# Side-chain changes in a nanobody designed against a Pseudomonas DUF7673 protein

The starting design was a 126-residue nanobody (VHH) directed at a DUF7673 domain-containing protein from Pseudomonas. All structures and binding effects described here were computed, and none was measured in the laboratory.

Target sequence: MDMATRSALEHLLALAERDTTQSSKVANFLLAWWNAPENGGFDFADLYGLNQQTASCCGVVFSWIAQNGATPEAIGYAPRFRALALKWHGIK

Starting design: EVQLVESGGGLVQAGDSLRLSCTASGRRTSFFLLAWFRQAPGKEREFVSVIARSVGKTDYADSVRGRFSISADSAKNTVYLQMNSLKPEDTAVYYCAVARRPSYRRGYDEERYDHWGQGTQVTVSS

Backbone model:
Amino acid sequence: MDMATRSALEHLLALAERDTTQSSKVANFLLAWWNAPENGGFDFADLYGLNQQTASCCGVVFSWIAQNGATPEAIGYAPRFRALALKWHGIK
Amino acid sequence: EVQLVESGGGLVQAGDSLRLSCTASGRRTSFFLLAWFRQAPGKEREFVSVIARSVGKTDYADSVRGRFSISADSAKNTVYLQMNSLKPEDTAVYYCAVARRPSYRRGYDEERYDHWGQGTQVTVSS
């Protein structure tokens, strides 16, 4: 993964790990990439609820996924994505 | 656009077992959480059990812990509730529910869930 795409992914992860209004939408974007059948799909209309920088980062990561066909595990992000899923399940 | 159909309810005696099934059909069957709730006559609907498939996490209401077990079969878009050692107080209409997205809402609260089945009656006689 190139440096620009990694920077975009890190921005999205940092936001998804917080509790802002945008955080749940970004978490949905990332978790759908990881495993949509078990994490739910992502509604493209939710991009309208993100600030321009965050929406642009989604576009960068999406383009990279389309070109490479790789999962978060393939680029070493599995532990961080697992923690993200645990955060957003809303069960203890 | 999604439909949830519960099955497996019925009349049983105390100490018996039942297995409830909830099958999702329709266009979008991807779910973040799958849960069972129940409503006894004259009471509020209450949480029974929840499963988060992607991380293998389950939880139960205290009244059913150790007797009920939730599981899911992703290939069949089906969630199950195995109910063992049934008691008369387990008599209720059982509803399955699903949530499509991450949310601040707790998985124990009805407001977390986007879609609900019509319910299946479980009656446990003494």

Residues are numbered sequentially along each chain, without an antibody numbering scheme. The nanobody engaged the target with all three CDR loops. In CDR1, Phe32 lay against target Leu31, Asn39, Trp88 and His89. CDR2 reached both target Pro37 to Asn39 and the C-terminal stretch from Leu86 to Lys92. CDR3 met the acidic target residues Asp43 and Asp46, along with Asp19, Thr20, Asn28, Trp88 and the terminal loop.

Each trial was built on, and compared with, the best design up to that point, termed the reference.

## Trial 1: Arg101His

Predicted affinity for the Arg101His variant fell sharply. In CDR3, Arg101 had formed salt bridges with target Asp43 and Asp46, whereas the variant could not be placed reliably on the target. Histidine is shorter and mostly uncharged at neutral pH, so it probably could not serve this acidic patch. Arg101 was retained.

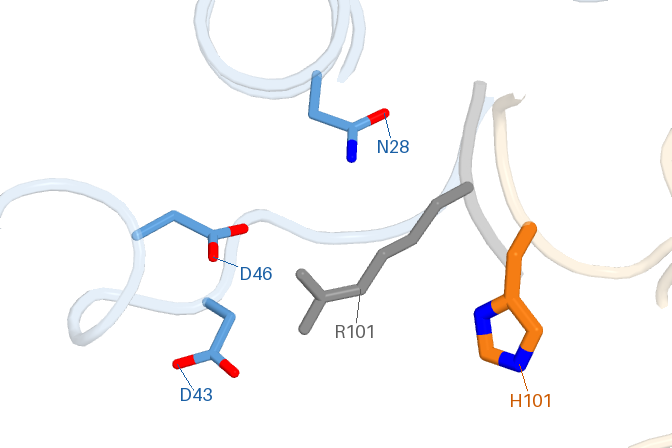
Arg101His beside target Asn28, Asp43 and Asp46, with the old side chain in gray, the new one in orange and target residues in blue. Dashes in these pictures mark polar contacts in a single prediction; some don't hold up in repeat predictions, and the text doesn't count them.

## Trial 2: Lys57Tyr

For the Lys57Tyr variant, the interface was predicted to bind worse. Lys57 in CDR2 had rested against target Ile91 and Lys92 and hydrogen-bonded to the Lys92 backbone. No dependable binding pose emerged with tyrosine, whose rigid ring may have been too bulky beside the target's C-terminus. The change was dropped.

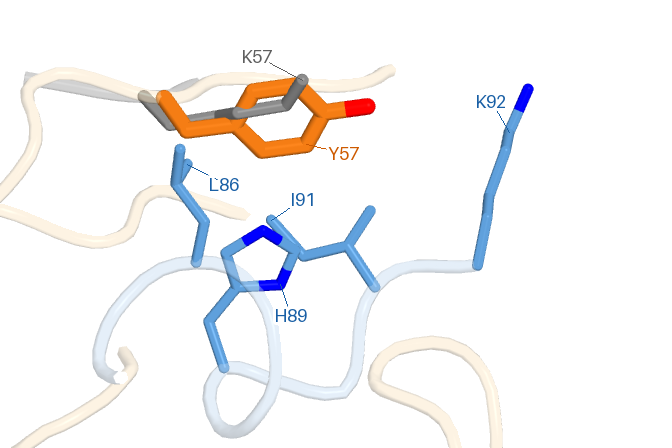
Lys57Tyr with target Leu86, His89, Ile91 and Lys92.

## Trial 3: Phe32Tyr

Phe32Tyr appeared to leave predicted affinity lower. The phenyl ring had sat among target Leu31, Asn39, Trp88 and His89, and the variant's position on the target was uncertain. Tyrosine adds only a hydroxyl, which may have lacked room or a polar partner there. The reference was unchanged.

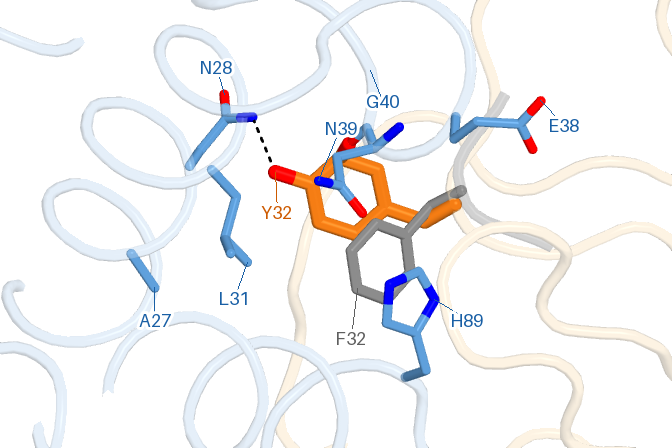
Phe32Tyr with target Ala27, Asn28, Leu31, Glu38, Asn39, Gly40 and His89.

## Trial 4: Gly107Ala

Variant Gly107Ala behaved in the calculations as a greatly improved binder. Gly107 in CDR3 had shared a backbone-to-backbone hydrogen bond with target Gly90. Alanine kept that bond and added packing against target Gly90 and Ile91. The methyl group probably filled a small gap and may also have restrained the loop.

Elsewhere, binder Phe32 gained contact with target Ala85, and binder Lys57 with target His89. Binder Asp59 came to touch target Ile91, while binder Tyr108 lost its packing on that residue. This variant became the reference.

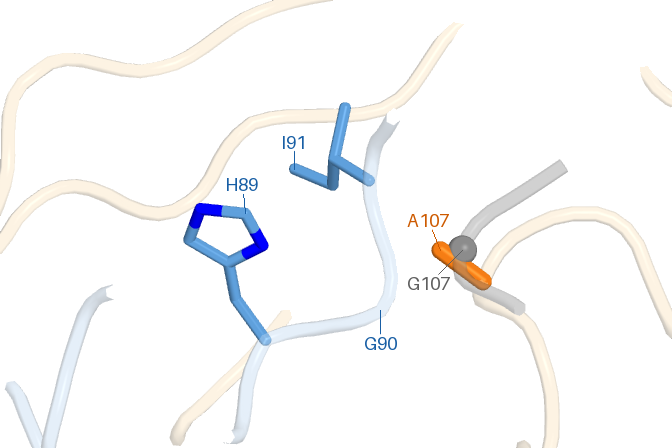
Gly107Ala with target His89, Gly90 and Ile91.

## Trial 5: Pro102Ala

Pro102Ala was predicted to weaken the interaction greatly. The CDR3 proline had fitted against target Ala27, Asn28 and Trp88, all in helices. Alanine still touched Trp88 and made a hydrogen bond from its own backbone to Asn28, but no longer packed against Ala27 or Asn28. The new bond apparently did not compensate for the ring's surface and rigidity, and proline was kept.

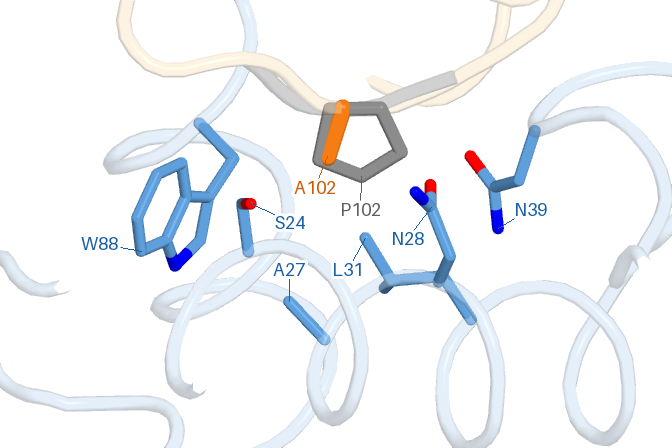
Pro102Ala with target Ser24, Ala27, Asn28, Leu31, Asn39 and Trp88.

## Trial 6: Phe32Leu

Predicted affinity for the Phe32Leu variant stayed about the same. Phenylalanine had touched target Leu31, Asn39, Ala85, Trp88 and His89, of which leucine kept only Asn39. Neighbouring binder Phe31 gained a main-chain hydrogen bond with target Pro37, which may have offset the lost packing. An aromatic ring thus seemed dispensable here, but the reference kept Phe32.

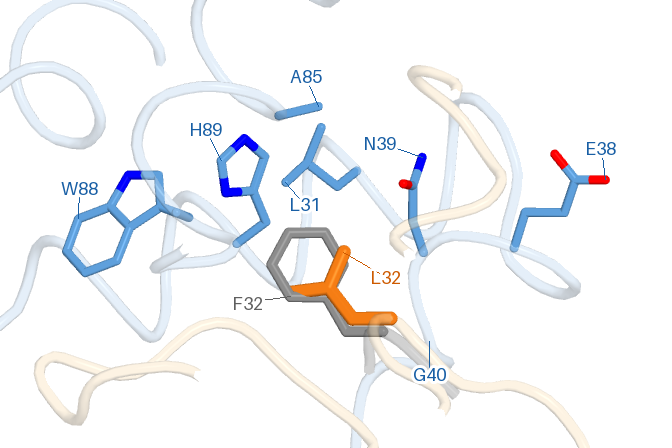
Phe32Leu with target Leu31, Glu38, Asn39, Gly40, Ala85, Trp88 and His89.

## Trial 7: Val55Asn + Arg112Leu

For Val55Asn + Arg112Leu, the modelled interface bound far worse. In the reference, Val55 of CDR2 lay against target Leu86, and Arg112 of CDR3 hydrogen-bonded to the backbone of target Trp88 and His89. The variant yielded no trustworthy pose. One change made a hydrophobic contact polar and the other removed a hydrogen-bond donor, so either could have been responsible. Neither was kept.

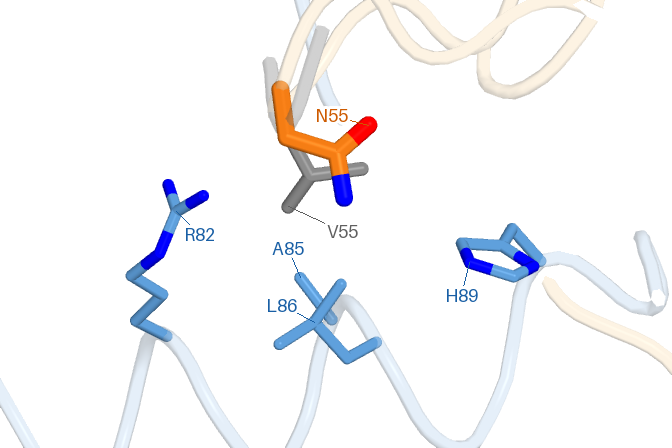
Val55Asn, with the variant superposed on the earlier design's pose, beside target Arg82, Ala85, Leu86 and His89.

## Trial 8: Arg112Met

Arg112Met appeared to leave predicted affinity much lower. The arginine had bonded to the backbone of target Trp88 and His89, and without it the complex could not be modelled with confidence. These residues end a helix, where exposed carbonyls suit a positively charged donor. Methionine, like leucine, offers neither charge nor donor groups, which probably explained the loss. Arg112 stayed.

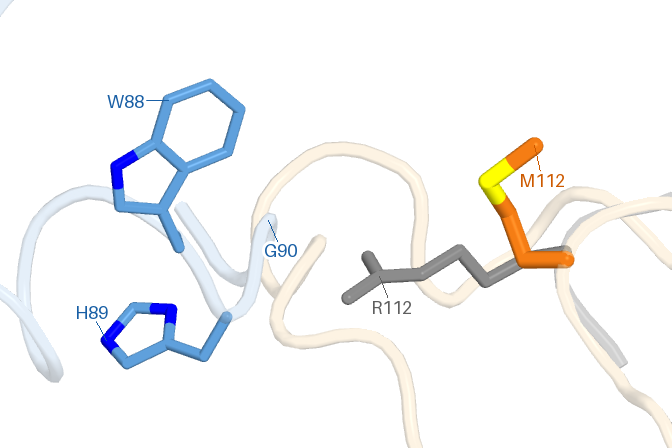
Arg112Met, with the variant superposed on the earlier design's pose, beside target Trp88, His89 and Gly90.

## Trial 9: Tyr104Arg

Variant Tyr104Arg was computed to be an improved binder. In the reference at this stage, Tyr104 of CDR3 only grazed target Trp88. Arginine packed against that ring and hydrogen-bonded to the backbone of target Asp19, while binder Arg101 regained a salt bridge with target Asp43. A long, flexible side chain with a polar tip seemed well suited to spanning the tryptophan and the nearby loop. The change was carried forward.

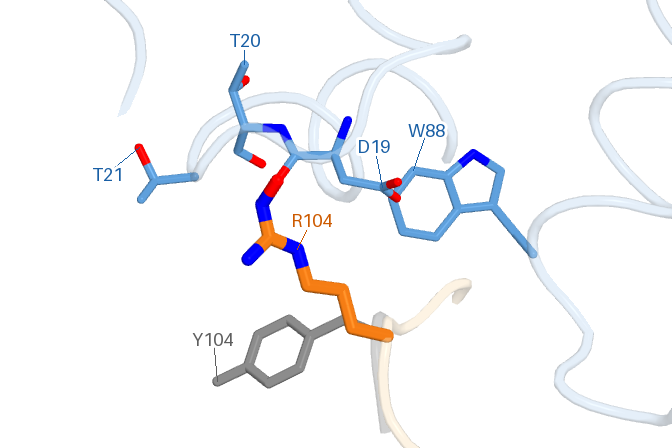
Tyr104Arg with target Asp19, Thr20, Thr21 and Trp88.

## Trial 10: Pro102Ala

Pro102Ala, now combined with the Arg104 reference, was predicted to weaken the interaction. Alanine again kept target Trp88 and gained a backbone hydrogen bond to target Asn28, while giving up the packing against Ala27 and Asn28. Binder Arg104 gained a bond to target Thr21, and binder Ser30 lost contact with target Gly40. The penalty was smaller than in trial 5, but its recurrence suggested that the proline ring itself mattered. Pro102 was retained.

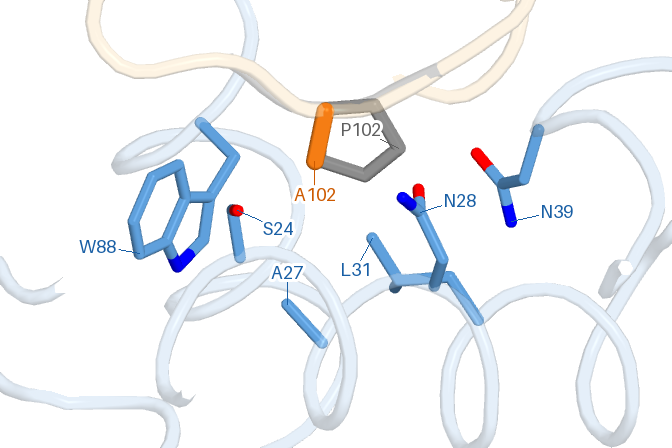
Pro102Ala with target Ser24, Ala27, Asn28, Leu31, Asn39 and Trp88.

## Trial 11: Leu33Ile + Lys57Val

Predicted affinity for the Leu33Ile + Lys57Val variant rose. In CDR1, Ile33 touched target His89 as leucine had. Val57 preserved the lysine's packing against target His89 and Ile91 but gave up its hydrogen bond to the target Lys92 backbone. Binder Ser30 gained a bond to the target Gly41 backbone and binder Arg104 one to target Thr21, while the salt bridge from binder Arg101 to target Asp43 was lost.

Compact, branched side chains may have suited this surface, and valine also removed a positive charge near target Lys92. Neither change was tested alone, so the credit could not be divided. Both entered the reference.

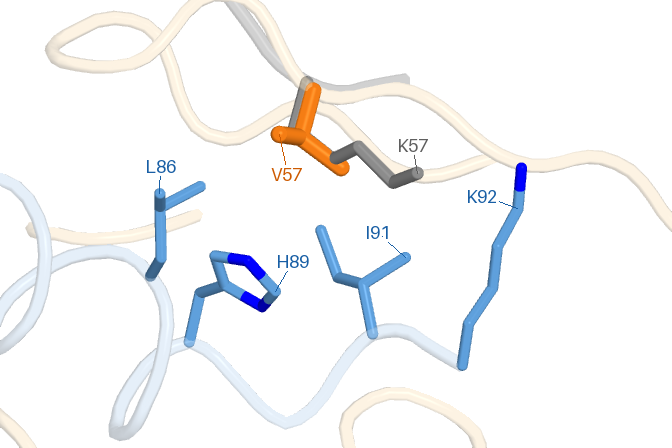
Lys57Val with target Leu86, His89, Ile91 and Lys92.

## Trial 12: Phe32Asn + Thr58Tyr

For Phe32Asn + Thr58Tyr, the interface was expected to bind far worse. Phe32 had been in contact with target Asn39, Ala85, Trp88 and His89, whereas Thr58 in CDR2 merely brushed target Ile91. No reliable complex was obtained. The pair removed a large nonpolar group and added bulk at the periphery, and this trial could not separate those effects. Both changes were discarded.

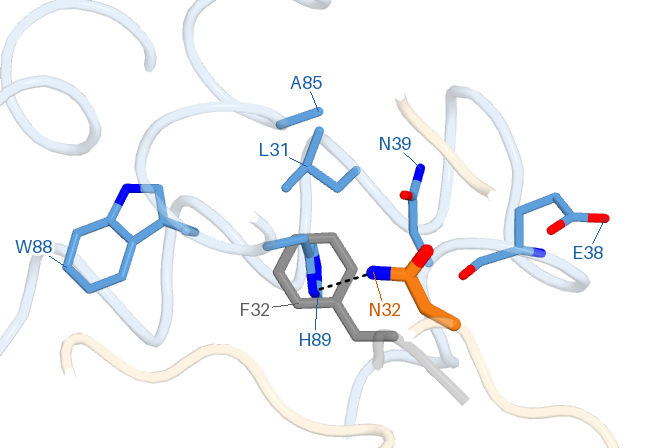
Phe32Asn with target Leu31, Glu38, Asn39, Ala85, Trp88 and His89.

## Trial 13: Phe32Asn

Phe32Asn alone appeared to leave predicted affinity much lower. The pose was again uncertain, so Thr58Tyr was not needed to explain the preceding result. In this background, a small amide apparently could not replace the ring's packing against target Ala85, Trp88 and His89. The reference stood.

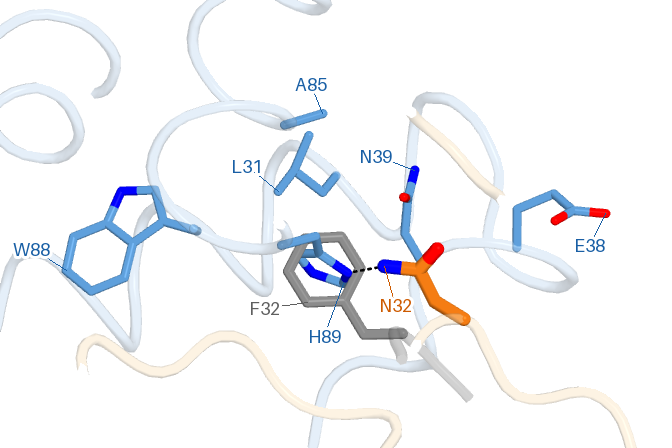
Phe32Asn with target Leu31, Glu38, Asn39, Ala85, Trp88 and His89.

## Trial 14: Phe32Asn + Arg106Ser

Variant Phe32Asn + Arg106Ser behaved in the calculations as a binder roughly equivalent to the reference. Asn32 exchanged the ring's packing for a hydrogen bond to the target Asn39 backbone. In CDR3, Arg106 had only skimmed target Gly90 and Lys92, and serine skimmed Gly90 alone. Binder Phe31 gained a main-chain bond with target Pro37, and binder Arg101 regained target Asp43. Binder Asp59, Pro102 and Arg104 lost packing against target Ile91, Ala27 and Thr20, respectively.

Compared with trial 13, Arg106Ser seemed to offset the cost of Asn32, although its own faint contact did not explain how. The pair was not adopted.

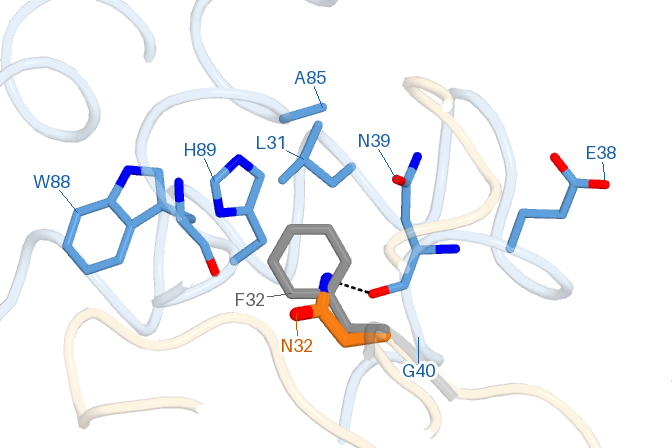
Phe32Asn with target Leu31, Glu38, Asn39, Gly40, Ala85, Trp88 and His89.

## Trial 15: Phe32His + Arg106Lys

Phe32His + Arg106Lys was predicted to weaken the interaction. His32 bonded to the target Asn39 backbone and still touched target His89, but lost Ala85 and Trp88. Lys106 remained as marginal as the arginine. Binder Arg101 gained a salt bridge with target Asp43, and binder Ser103 a main-chain bond with target Trp88. However, binder Ser30 lost target Gly41, and binder Arg104 lost target Thr20 and Thr21. The new polar contacts may not have repaid these losses, but neither change could be singled out, and neither was kept.

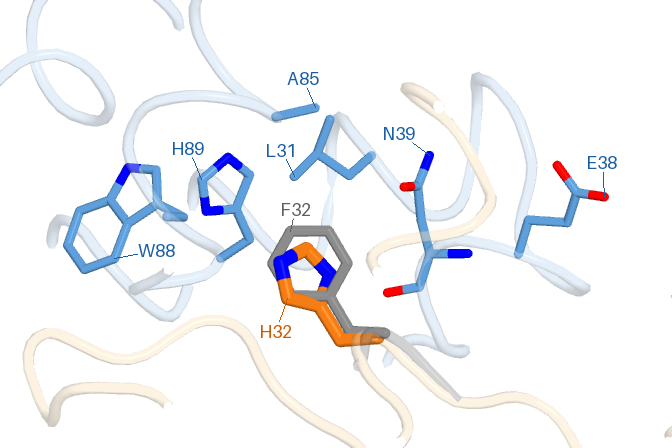
Phe32His with target Leu31, Glu38, Asn39, Ala85, Trp88 and His89.

## Trial 16: Phe32Trp + Pro102Ser

Predicted affinity for the Phe32Trp + Pro102Ser variant dropped steeply. Trp32 reached target Asn28 and Leu31 and kept Asn39, Trp88 and His89, but lost Ala85. Ser102 still touched target Trp88 and replaced the proline's packing against Ala27 and Asn28 with hydrogen bonds to Asn28 and the Ser24 backbone. Binder Val57, Asp59 and Arg104 lost contact with target His89, Ile91 and Thr20, respectively.

As with Pro102Ala, added hydrogen bonds came with a poorer prediction once the proline was gone, although the larger ring at position 32 could also have contributed. Both changes were rejected.

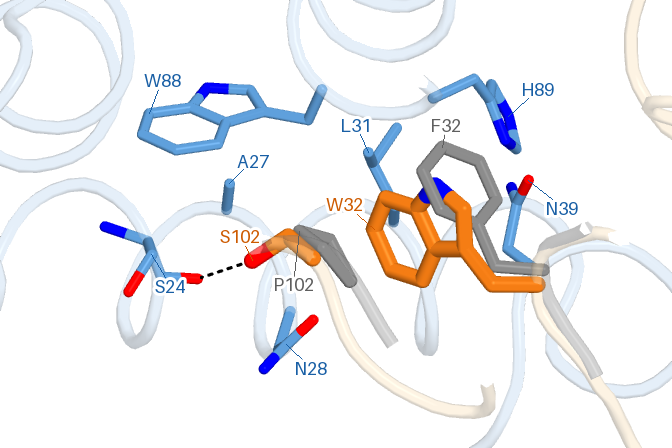
Phe32Trp + Pro102Ser with target Ser24, Ala27, Asn28, Leu31, Asn39, Trp88 and His89.

## Trial 17: Asp59Trp + Arg104Lys

For Asp59Trp + Arg104Lys, the modelled interface bound worse. In CDR2, Trp59 lay against target Ile91 and Lys92 as aspartate had, but without a negative charge to complement the lysine. Lys104 kept target Trp88 and bonded to the Asp19 backbone, giving up the arginine's contacts with Thr20 and Thr21. Binder Tyr108 also lost its bond to the target Lys92 backbone. Either the bulky, neutral indole or the lysine's smaller polar tip could have been the cause. The reference was kept.

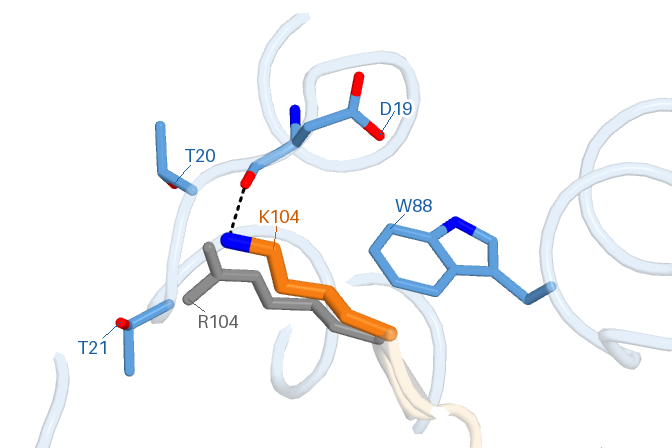
Arg104Lys with target Asp19, Thr20, Thr21 and Trp88.

## Trial 18: Tyr108Ser

Tyr108Ser appeared to leave predicted affinity about where it was. The CDR3 tyrosine had hydrogen-bonded to the target Lys92 backbone, whereas serine made no persistent contact. Binder Arg101 regained its salt bridge with target Asp43, and binder Arg104 lost target Thr20 and Thr21. The tyrosine's bond to the end of the target chain probably contributed little. With no clear gain, the change was not adopted.

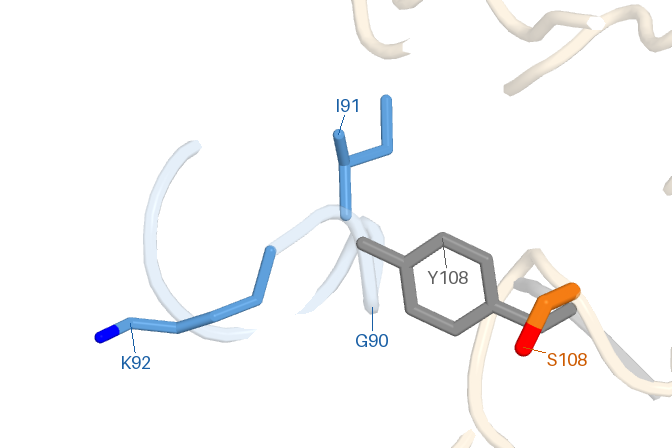
Tyr108Ser with target Gly90, Ile91 and Lys92.

## Trial 19: Val55Gln + Ser103Trp

Variant Val55Gln + Ser103Trp was computed to be a severely compromised binder. Val55 had nestled against target Arg82, Ala85 and Leu86, with its backbone hydrogen-bonded to Arg82. Ser103 in CDR3 had only lightly touched target Ser24 and Trp88. The variant had no well-defined pose. As in trial 7, an amide at position 55 may have suited the helix face poorly, but tryptophan could equally have crowded CDR3. Neither change was retained.

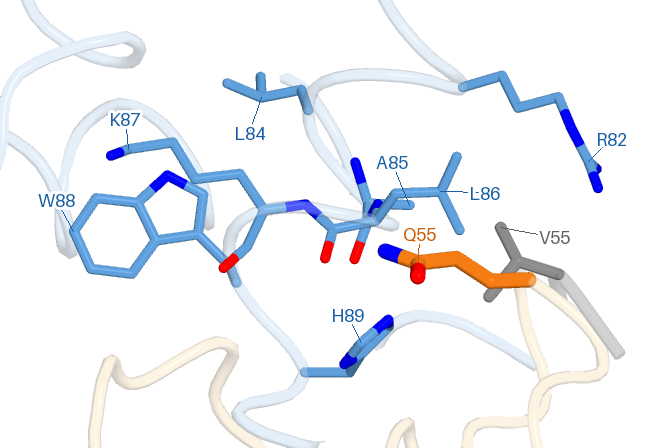
Val55Gln, with the variant superposed on the earlier design's pose, beside target Arg82, Leu84, Ala85, Leu86, Lys87, Trp88 and His89.

## The final design

The best design was that of trial 11, carrying Leu33Ile + Lys57Val + Tyr104Arg + Gly107Ala. It was predicted to bind far better than the starting design, and its interface was modelled with confidence.

Final design: EVQLVESGGGLVQAGDSLRLSCTASGRRTSFFILAWFRQAPGKEREFVSVIARSVGVTDYADSVRGRFSISADSAKNTVYLQMNSLKPEDTAVYYCAVARRPSRRRAYDEERYDHWGQGTQVTVSS

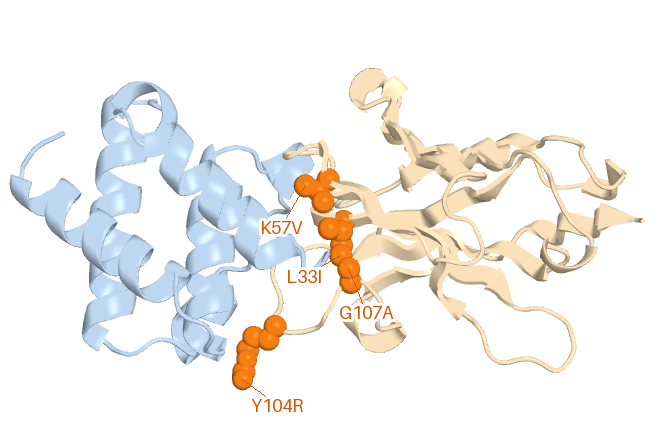
The whole final complex, with the target in pale blue, the binder in pale orange and the side chains that differ from the start as orange spheres.

## What the predictions favor against this target

The interface centred on the target's last helix and terminal loop, particularly Trp88 to Ile91. Here the predictions favored close packing by small side chains: alanine at binder position 107 against target Gly90 and Ile91, and proline at binder position 102 against target Ala27, Asn28 and Trp88. Binder Ile33 and Val57 were favored as a pair beside target His89. Binder Val55 covered target Ala85 and Leu86, although it was never changed alone.

Arginine was favored at three binder positions: 101 facing target Asp46 and, in some models, Asp43; 112 at the backbone of target Trp88 and His89; and 104 between target Trp88 and the Asp19 to Thr21 stretch. Phenylalanine was a dependable choice at binder position 32. Leucine roughly matched it, and asparagine did so only alongside Arg106Ser. Binder position 108 tolerated a much smaller side chain.

The predictions argued against removing the charge at binder positions 101 or 112, trading Pro102 for extra hydrogen bonds, or placing tyrosine at 32 or 57. Amides at binder position 55 and tryptophan at 32, 59 or 103 also fared poorly, but only in paired changes, so the case against them was weaker.